# Design review: a helical minibinder against TsaE

This site on bacterial TsaE, a tRNA threonylcarbamoyladenosine biosynthesis protein, mixes exposed aromatic and aliphatic side chains with several carboxylates and a lysine. A binder has to cover the nonpolar surface while leaving the neighboring charges either paired or in water. All structures and binding outcomes here come from computed predictions, not measurements.

Target sequence: MEPIRSQSPEQTLEIAGQLAQQYPKALVLLHGGLGAGKTLFARGFARGLNIDGHVSSPSYTLMNEYRSGGRSLFHLDLYRVNCFEEVIDIGLFEILQTGNPCLVEWAERGAELQKMPHLEVCIEQPDPEAEFDRLISWTWKEP

Starting binder, 65 residues: SSEDDRLLAEARELFREAVRDHLDMAVPIFEEIYKAFIDLLTPAGKRRLQELVREAARAYDEAAQ

Folding the sequences together gives this model.
């Protein structure tokens, strides 16, 4: 699948919002390095679901929930996670049982999640000198 | 309850089988087991199921190094 180019934060928000409308209940695994725009993508995803609120990185909290009108978006960050038991301790299966979407940053640290049905999203900055230039790609996976 | 005890014994064996015989797919199998049992249990049984999931996750972590 060919990536979609984003040349601004607003374009990243728009792309994420469109994906949220296509995959409103998905487990979403976000890949990209530091500063790639994963949290900005999460904000756009929330906006596409009409979830109004402050979307911020859950690096220290491990999990944030953004709630509006009986709808929730769960936002996890696995950067500090060391094993699958810690993913269970966050409440992953309880979250999935709700039927609400779940965005996971640093998903490569939870490689076992790749075995679950999910939307895989990759955000790359192909030229580090082009501050706002991003390549965004996605694939629905059912392993 | 005695029904919880029976259900949890069954769930425990399924978790163990997933790690022993299906390690590559253990995590999605764990979720299937969780879904199959969670709504059949009393509130006390649900807490025990969560403990079994943690036990299974530890076994998975040990086996999947």
């Amino acid at each position: 699948m060919e990536p979609i180019r984003s040349q601004s934060p607003e374009q990243t928000l728009e792309i994420a919002g469109q994906l949220a409308q296509q995959y409103p209940k998905a487990l979403v695994l976000l890949h990209g390095g530091l500063g790639a725009g994963k949290t900005l993508f999460a904000r756009g995803f929330a906006r596409g679901l009409n979830i109004d609120g402050h979307v911020s990185s859950p690096s220290y909290t491990l999990m944030n929930e953004y709630r509006s009108g009986g709808r929730s978006l769960f936002h996890l960050d696995l950067y500090r996670v060391n094993c699958f038991e810690e993913v269970i301790d966050i409440g992953l299966f309880e979250i999935l049982q709700t039927g609400n979407p779940c965005l996971v940053e640093w998903a490569e640290r939870g490689a076992e999640l790749q075995k679950m049905p999910h939307l895989e999203v990759c955000i790359e900055q192909p030229d580090p000198e082009a501050e706002f230039d991003r390549l965004i790609s996605w694939t629905w996976k059912e392993p | 309850s005695s029904e919880d005890d029976r259900l949890l014994a069954e769930a425990r064996e399924l978790f163990r089988e997933a790690v022993r015989d299906h390690l590559d797919m253990a995590v999605p199998i764990f979720e299937e087991i969780y879904k199959a049992f969670i709504d059949l249990l009393t509130p006390a049984g649900k807490r025990r199921l969560q403990e079994l999931v943690r036990e299974a996750a530890r076994a998975y972590d040990e086996a999947a190094q």

The binder meets the site with helices 2 and 3. Its Val27, Phe30, Tyr34, Val53, Ala57 and Tyr60 cover a patch formed by target Phe84, Ile88 and Phe93. Around them, binder Asp24, Arg54 and Arg58 form salt bridges with target Lys115, Asp89 and Glu85, respectively. Each variant is made from, and compared with, the best design so far, called the working design.

## The aromatic patch and its polar border

Tyr34Leu, in helix 2, greatly reduces predicted binding. The binder's tyrosine lies against target Phe93 and Gln97, and with leucine there is no reliable model of the complex. A shorter, branched side chain probably cannot span those two residues as the ring does.

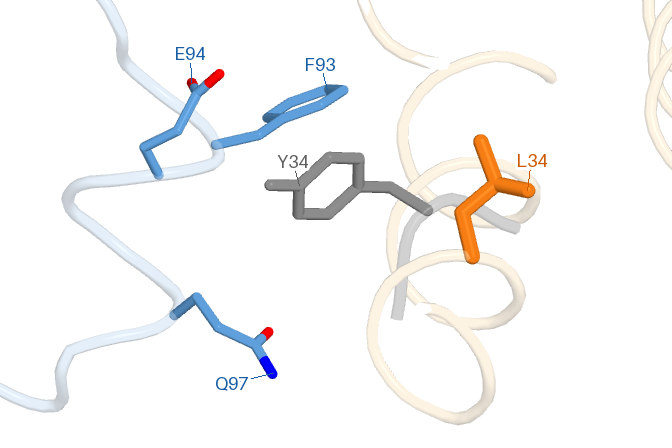
Tyr34Leu is overlaid on the earlier design's pose, with the old side chain in gray, the new one in orange, and target Phe93, Glu94 and Gln97 in blue. Dashes in these pictures mark polar contacts in a single prediction; the text follows the consensus of the predictions, so the two can differ.

With Gln50Tyr, in helix 3, predicted binding is reduced. Glutamine makes a hydrogen bond to target Glu94. Tyrosine instead rests against target Ile88 and Glu94 and bonds to the Ile88 backbone. The new contacts apparently do not repay the loss of the original polar pairing.

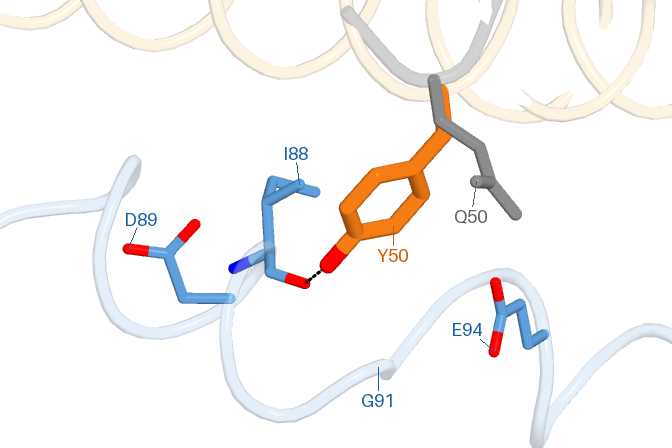
Gln50Tyr is shown with target Ile88, Asp89, Gly91 and Glu94.

Val27Phe and Tyr60Lys together reduce predicted binding sharply. Both original residues touch target Phe84 and Glu112, one from each helix, and the variant has no dependable placement. Phenylalanine may crowd the space that valine fills, while lysine removes an aromatic neighbor of target Phe84. Either mutation could be responsible.

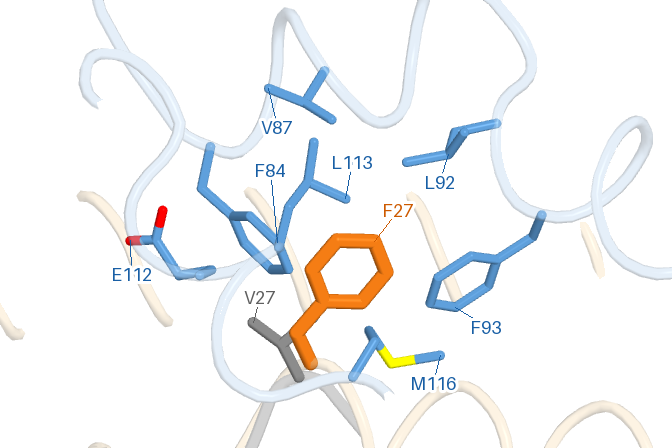
Val27Phe is shown among target residues including Phe84, Phe93, Glu112 and Met116.

Phe30Trp causes a large reduction in predicted binding. From helix 2, the binder's phenylalanine reaches both target Phe84 and Phe93, whereas tryptophan leaves the bound arrangement uncertain. The larger indole may not fit against these two rings without pushing the helix away.

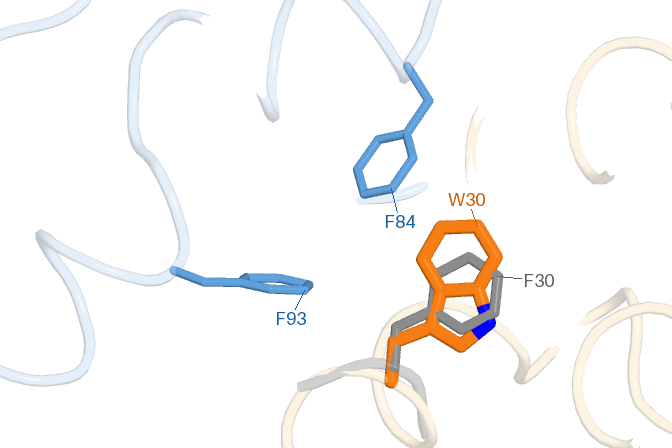
Phe30Trp is superimposed on the earlier pose beside target Phe84 and Phe93.

Pairing Gln50Arg with Asp61Glu in helix 3 leaves predicted binding much reduced. In the working design, binder Gln50 bonds to target Glu94, and binder Asp61 accepts hydrogen bonds from the backbone of target Phe84 and Glu85. The variant cannot be placed with confidence. Glutamate's extra methylene could misalign the backbone bonds, although its effect cannot be separated from the arginine's.

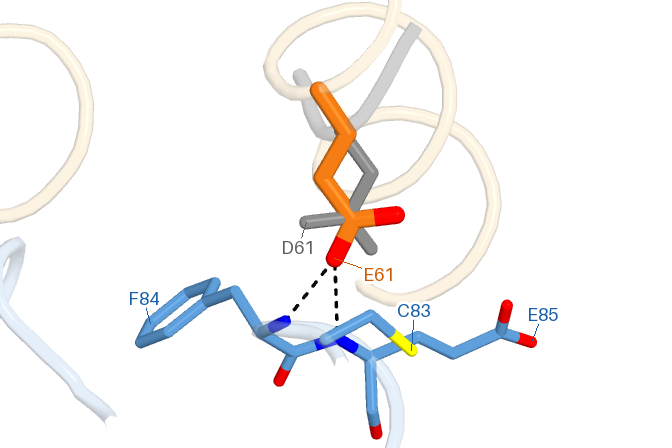
Asp61Glu is shown with target Cys83, Phe84 and Glu85.

## Helix 1, outside the contact surface

Phe15Met improves predicted binding. Neither side chain at this helix 1 position makes a persistent contact with the target, so the interface contacts do not explain the gain. Flexible methionine might change how the binder's own helices settle together. The mutation is carried into the working design.

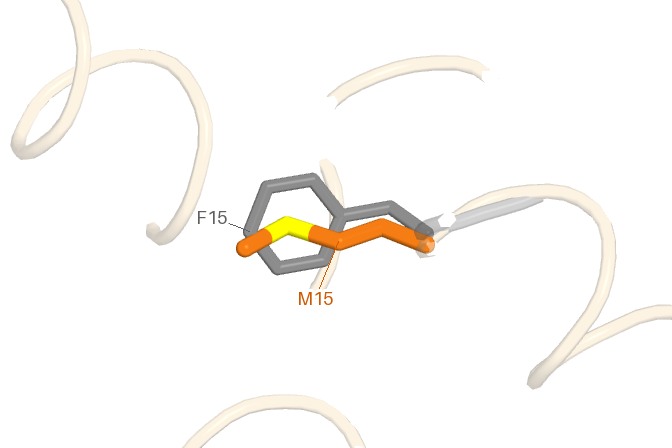
Phe15Met is shown with no target residue near enough to be drawn.

## The surfaces facing target Gln97 and Ile88

Combining Tyr34Met and Asp39Ser in helix 2 strongly reduces predicted binding. Binder Tyr34 contacts target Phe93 and Gln97, while binder Asp39 only grazes Gln97, and no trustworthy complex emerges once both are replaced. Loss of the ring is the likelier cause, given the result with leucine at position 34, but this pair does not isolate it.

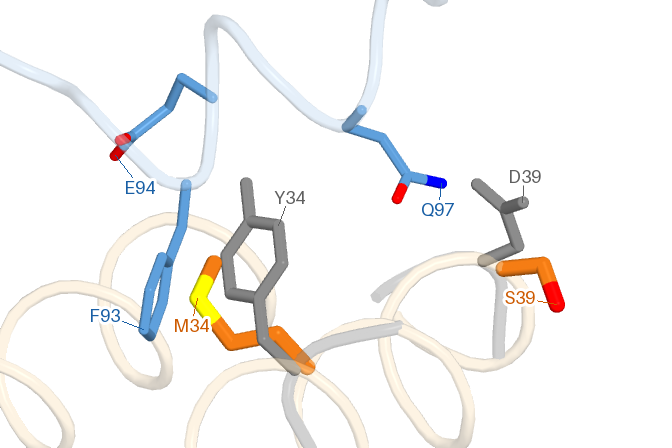
Tyr34Met and Asp39Ser are overlaid on the earlier pose near target Phe93, Glu94 and Gln97.

Predicted binding is greatly reduced by Val53Pro. Valine sits against target Ile88 and Phe93, and the proline variant has no well-defined binding mode. Proline lacks the amide hydrogen needed for helical hydrogen bonding, so it probably distorts helix 3 as well as changing a nonpolar contact.

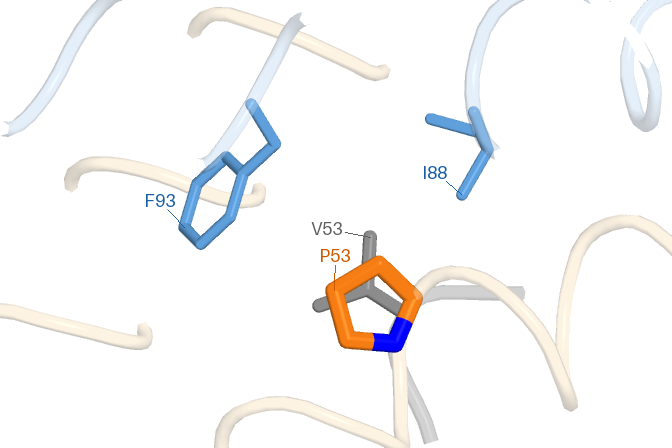
Val53Pro is shown with target Ile88 and Phe93.

Ala57Leu, one turn along the same helix, reduces predicted binding by a wide margin. Alanine's methyl group nestles among target Phe84, Glu85 and Ile88, and with leucine the binder's position becomes uncertain. The helix seems to approach too closely here to admit a larger side chain, even a hydrophobic one.

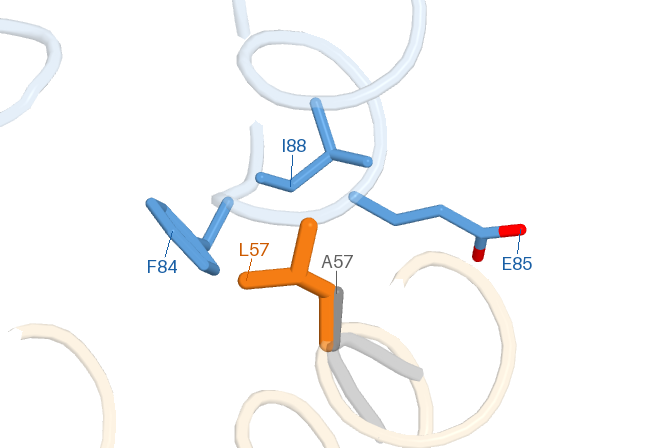
Ala57Leu is laid onto the earlier pose beside target Phe84, Glu85 and Ile88.

With Ile38Gln, in helix 2, predicted binding is sharply reduced. Isoleucine makes only a glancing contact with target Gln97 in the working design, while glutamine lies against it and adds a hydrogen bond. These contacts do not account for the loss. An exposed hydrogen bond competes with water, so an extra one need not be a gain.

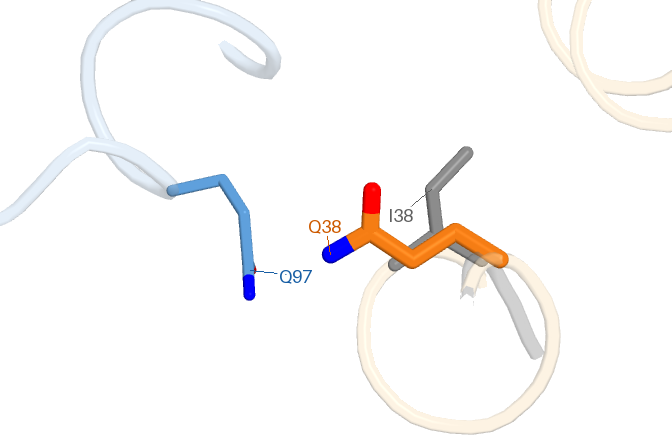
Ile38Gln is shown next to target Gln97.

## The nonpolar surface around target Phe93 and Met116

Phe30Leu together with Ala64Arg greatly improves predicted binding. Leucine keeps the contact with target Phe93 but gives up the one with Phe84. Position 64, near the end of helix 3, has no stable target contact before or after. Elsewhere, binder Pro28, Glu31 and Ile38 gain contacts with target Met116, Leu96 and Gln97, respectively. A smaller residue at position 30 may let helix 2 settle closer, and arginine may complement the acidic surface, but neither can be credited alone. Both mutations join Phe15Met in the working design.

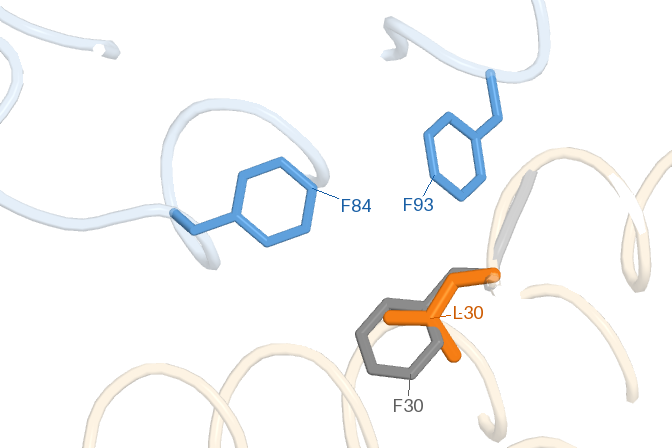
Phe30Leu is shown with target Phe84 and Phe93.

The variant carrying Glu31Met and Asp61Asn has reduced predicted binding. Methionine retains glutamate's contacts with target Phe93, Leu96 and Met116 and adds Gln97. Asparagine removes a like-charge approach to target Glu85 and still bonds to the Phe84 backbone, but loses the Glu85 backbone bond and the close fit against Cys83 and Phe84. A hydrogen bond from binder Asp39 to target Gln97 also disappears. Weaker anchoring at position 61 is a plausible, unisolated cause.

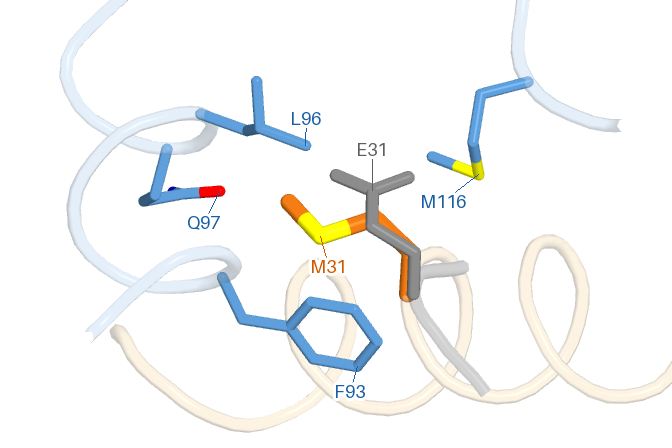
Glu31Met is shown with target Phe93, Leu96, Gln97 and Met116.

Leu30Tyr with Ala57Asp brings a large reduction in predicted binding. Binder Leu30 touches target Phe93, and binder Ala57 fits against target Phe84, Glu85 and Ile88. The variant yields no credible bound structure. Tyrosine restores bulk at position 30, while aspartate would put a negative charge into a tight space beside target Glu85. Either could disrupt the fit.

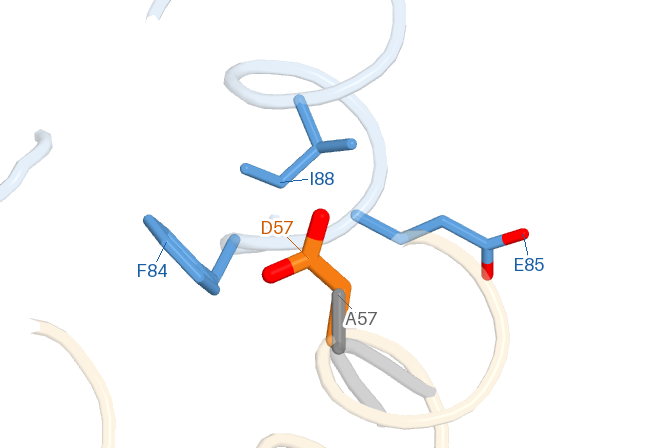
Ala57Asp is overlaid on the earlier pose with target Phe84, Glu85 and Ile88.

Predicted binding is improved by Glu31Trp. Tryptophan covers target Phe93, Leu96 and Met116, as glutamate does, and extends to Gln97. Binder Val27 gains a contact with target Met116, although binder Asp39 loses its hydrogen bond to target Gln97. A broad indole probably suits this mostly nonpolar surface better than a carboxylate, which is costly to remove from water. The working design takes on Trp31.

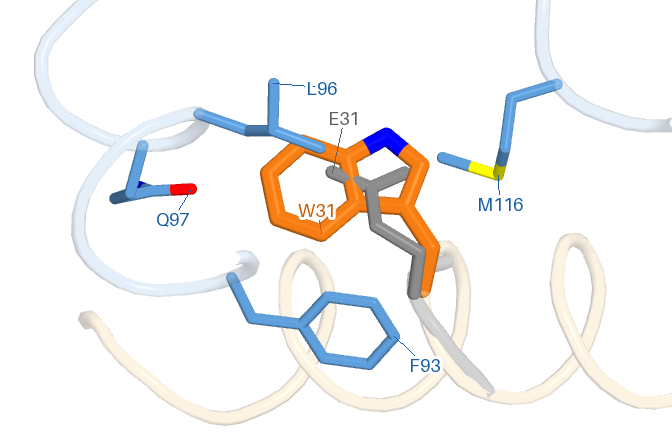
Glu31Trp is shown with target Phe93, Leu96, Gln97 and Met116.

## The target backbone at Phe84 and the charged rim

Asp61Phe reduces predicted binding. Phenylalanine touches only target Cys83 and cannot reproduce aspartate's hydrogen bonds to the backbone of Phe84 and Glu85. Binder Tyr60 gains a hydrogen bond to target Glu112, but binder Val27 parts from target Met116. Salt bridges present in the working design, from binder Asp24 to target Lys115 and from binder Arg64 to target Glu112, are also lost. Aspartate's backbone bonds appear to outweigh any repulsion from target Glu85.

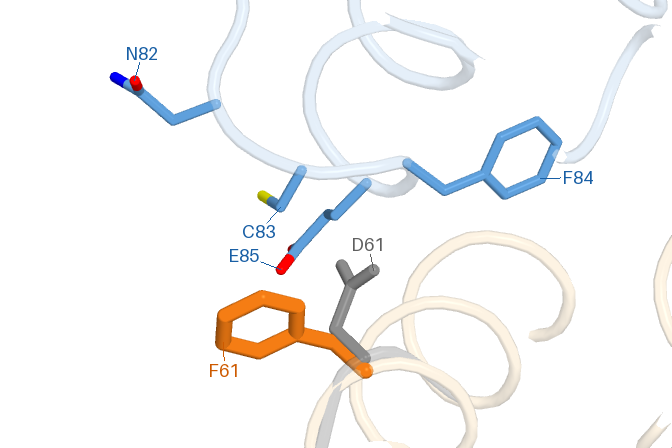
Asp61Phe is shown with target Asn82, Cys83, Phe84 and Glu85.

When Asp24Ala and Tyr60Glu are combined, predicted binding is greatly reduced. Asp24, in a binder loop, pairs with target Lys115, and binder Tyr60 lies against target Phe84 and Glu112. The variant has no reliably modelled position. Alanine cannot form the salt bridge, and glutamate would replace a ring with a like charge near target Glu112, so both may contribute.

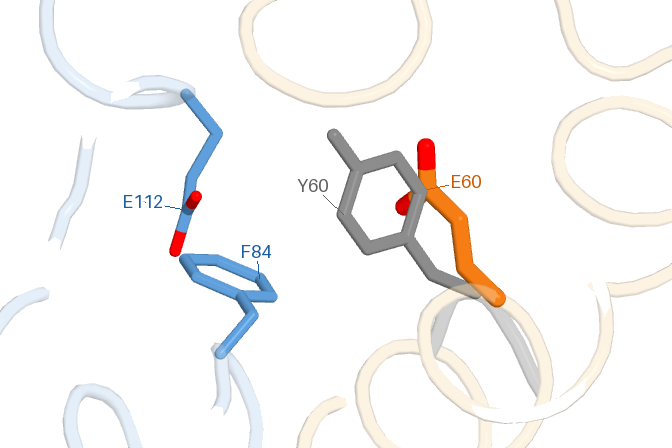
Tyr60Glu is superimposed on the earlier pose beside target Phe84 and Glu112.

Gln50Arg plus Asp61Ile reduces predicted binding severely. Arginine turns the hydrogen bond with target Glu94 into a salt bridge, while isoleucine touches target Cys83 and Glu85 without bonding to the backbone. Binder Val27, Ala57 and Arg64 also lose their contacts with target Met116, Ile88 and Glu112, respectively. Loss of the aspartate anchor fits the other results at position 61, but Arg50 appears in both of the most damaging of those variants and may share the blame.

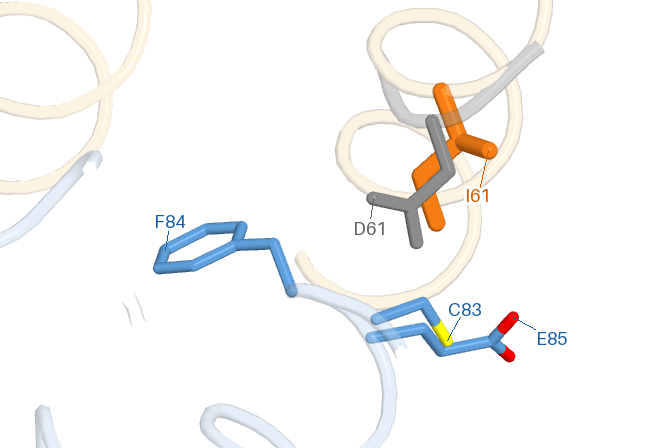
Asp61Ile is shown with target Cys83, Phe84 and Glu85.

## The whole interface

The best design carries Phe15Met, Phe30Leu, Glu31Trp and Ala64Arg. Its predicted binding is greatly improved over the start, and its interface is modelled with confidence.

Final binder sequence: SSEDDRLLAEARELMREAVRDHLDMAVPILWEIYKAFIDLLTPAGKRRLQELVREAARAYDEARQ

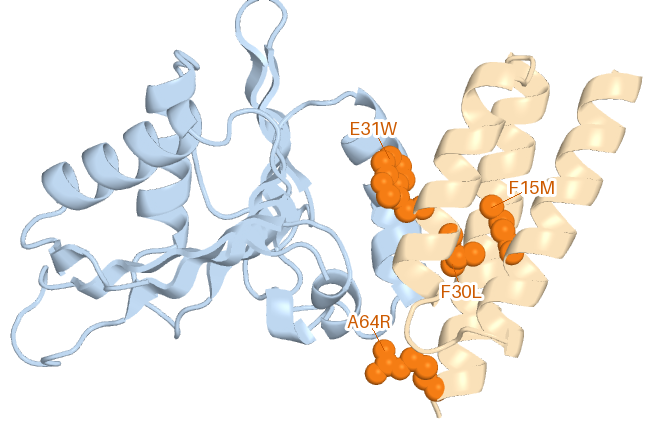
The final complex is shown with the target in pale blue, the binder in pale orange, and the side chains that differ from the start as orange spheres.

The predictions favor a nonpolar center with carefully sized side chains. On binder helix 2, that means tryptophan at 31 over target Phe93, Leu96 and Met116, tyrosine at 34 across target Phe93 and Gln97, and isoleucine at 38. Leucine is favored at 30, though its gain is seen only together with Arg64. On helix 3, Val53 and the small Ala57 fit against target Ile88. Binder Val27 and Tyr60 are worth retaining beside target Phe84, on the evidence of paired mutations. Away from the target, methionine is preferred to phenylalanine at binder position 15.

At the edge, the predictions favor binder Asp61 bonded to the backbone of target Phe84 and Glu85, and binder Gln50 paired with target Glu94. The final model also has salt bridges from binder Asp24, Arg54, Arg58 and Arg64, whose individual contributions are untested. The changes to avoid in the binder are added bulk at 30 or 57, proline within helix 3, loss of the ring at 34, glutamine at 38, and replacement of Asp61. New carboxylates facing target Glu85 or Glu112 also look unfavorable, although they appear only in paired mutations.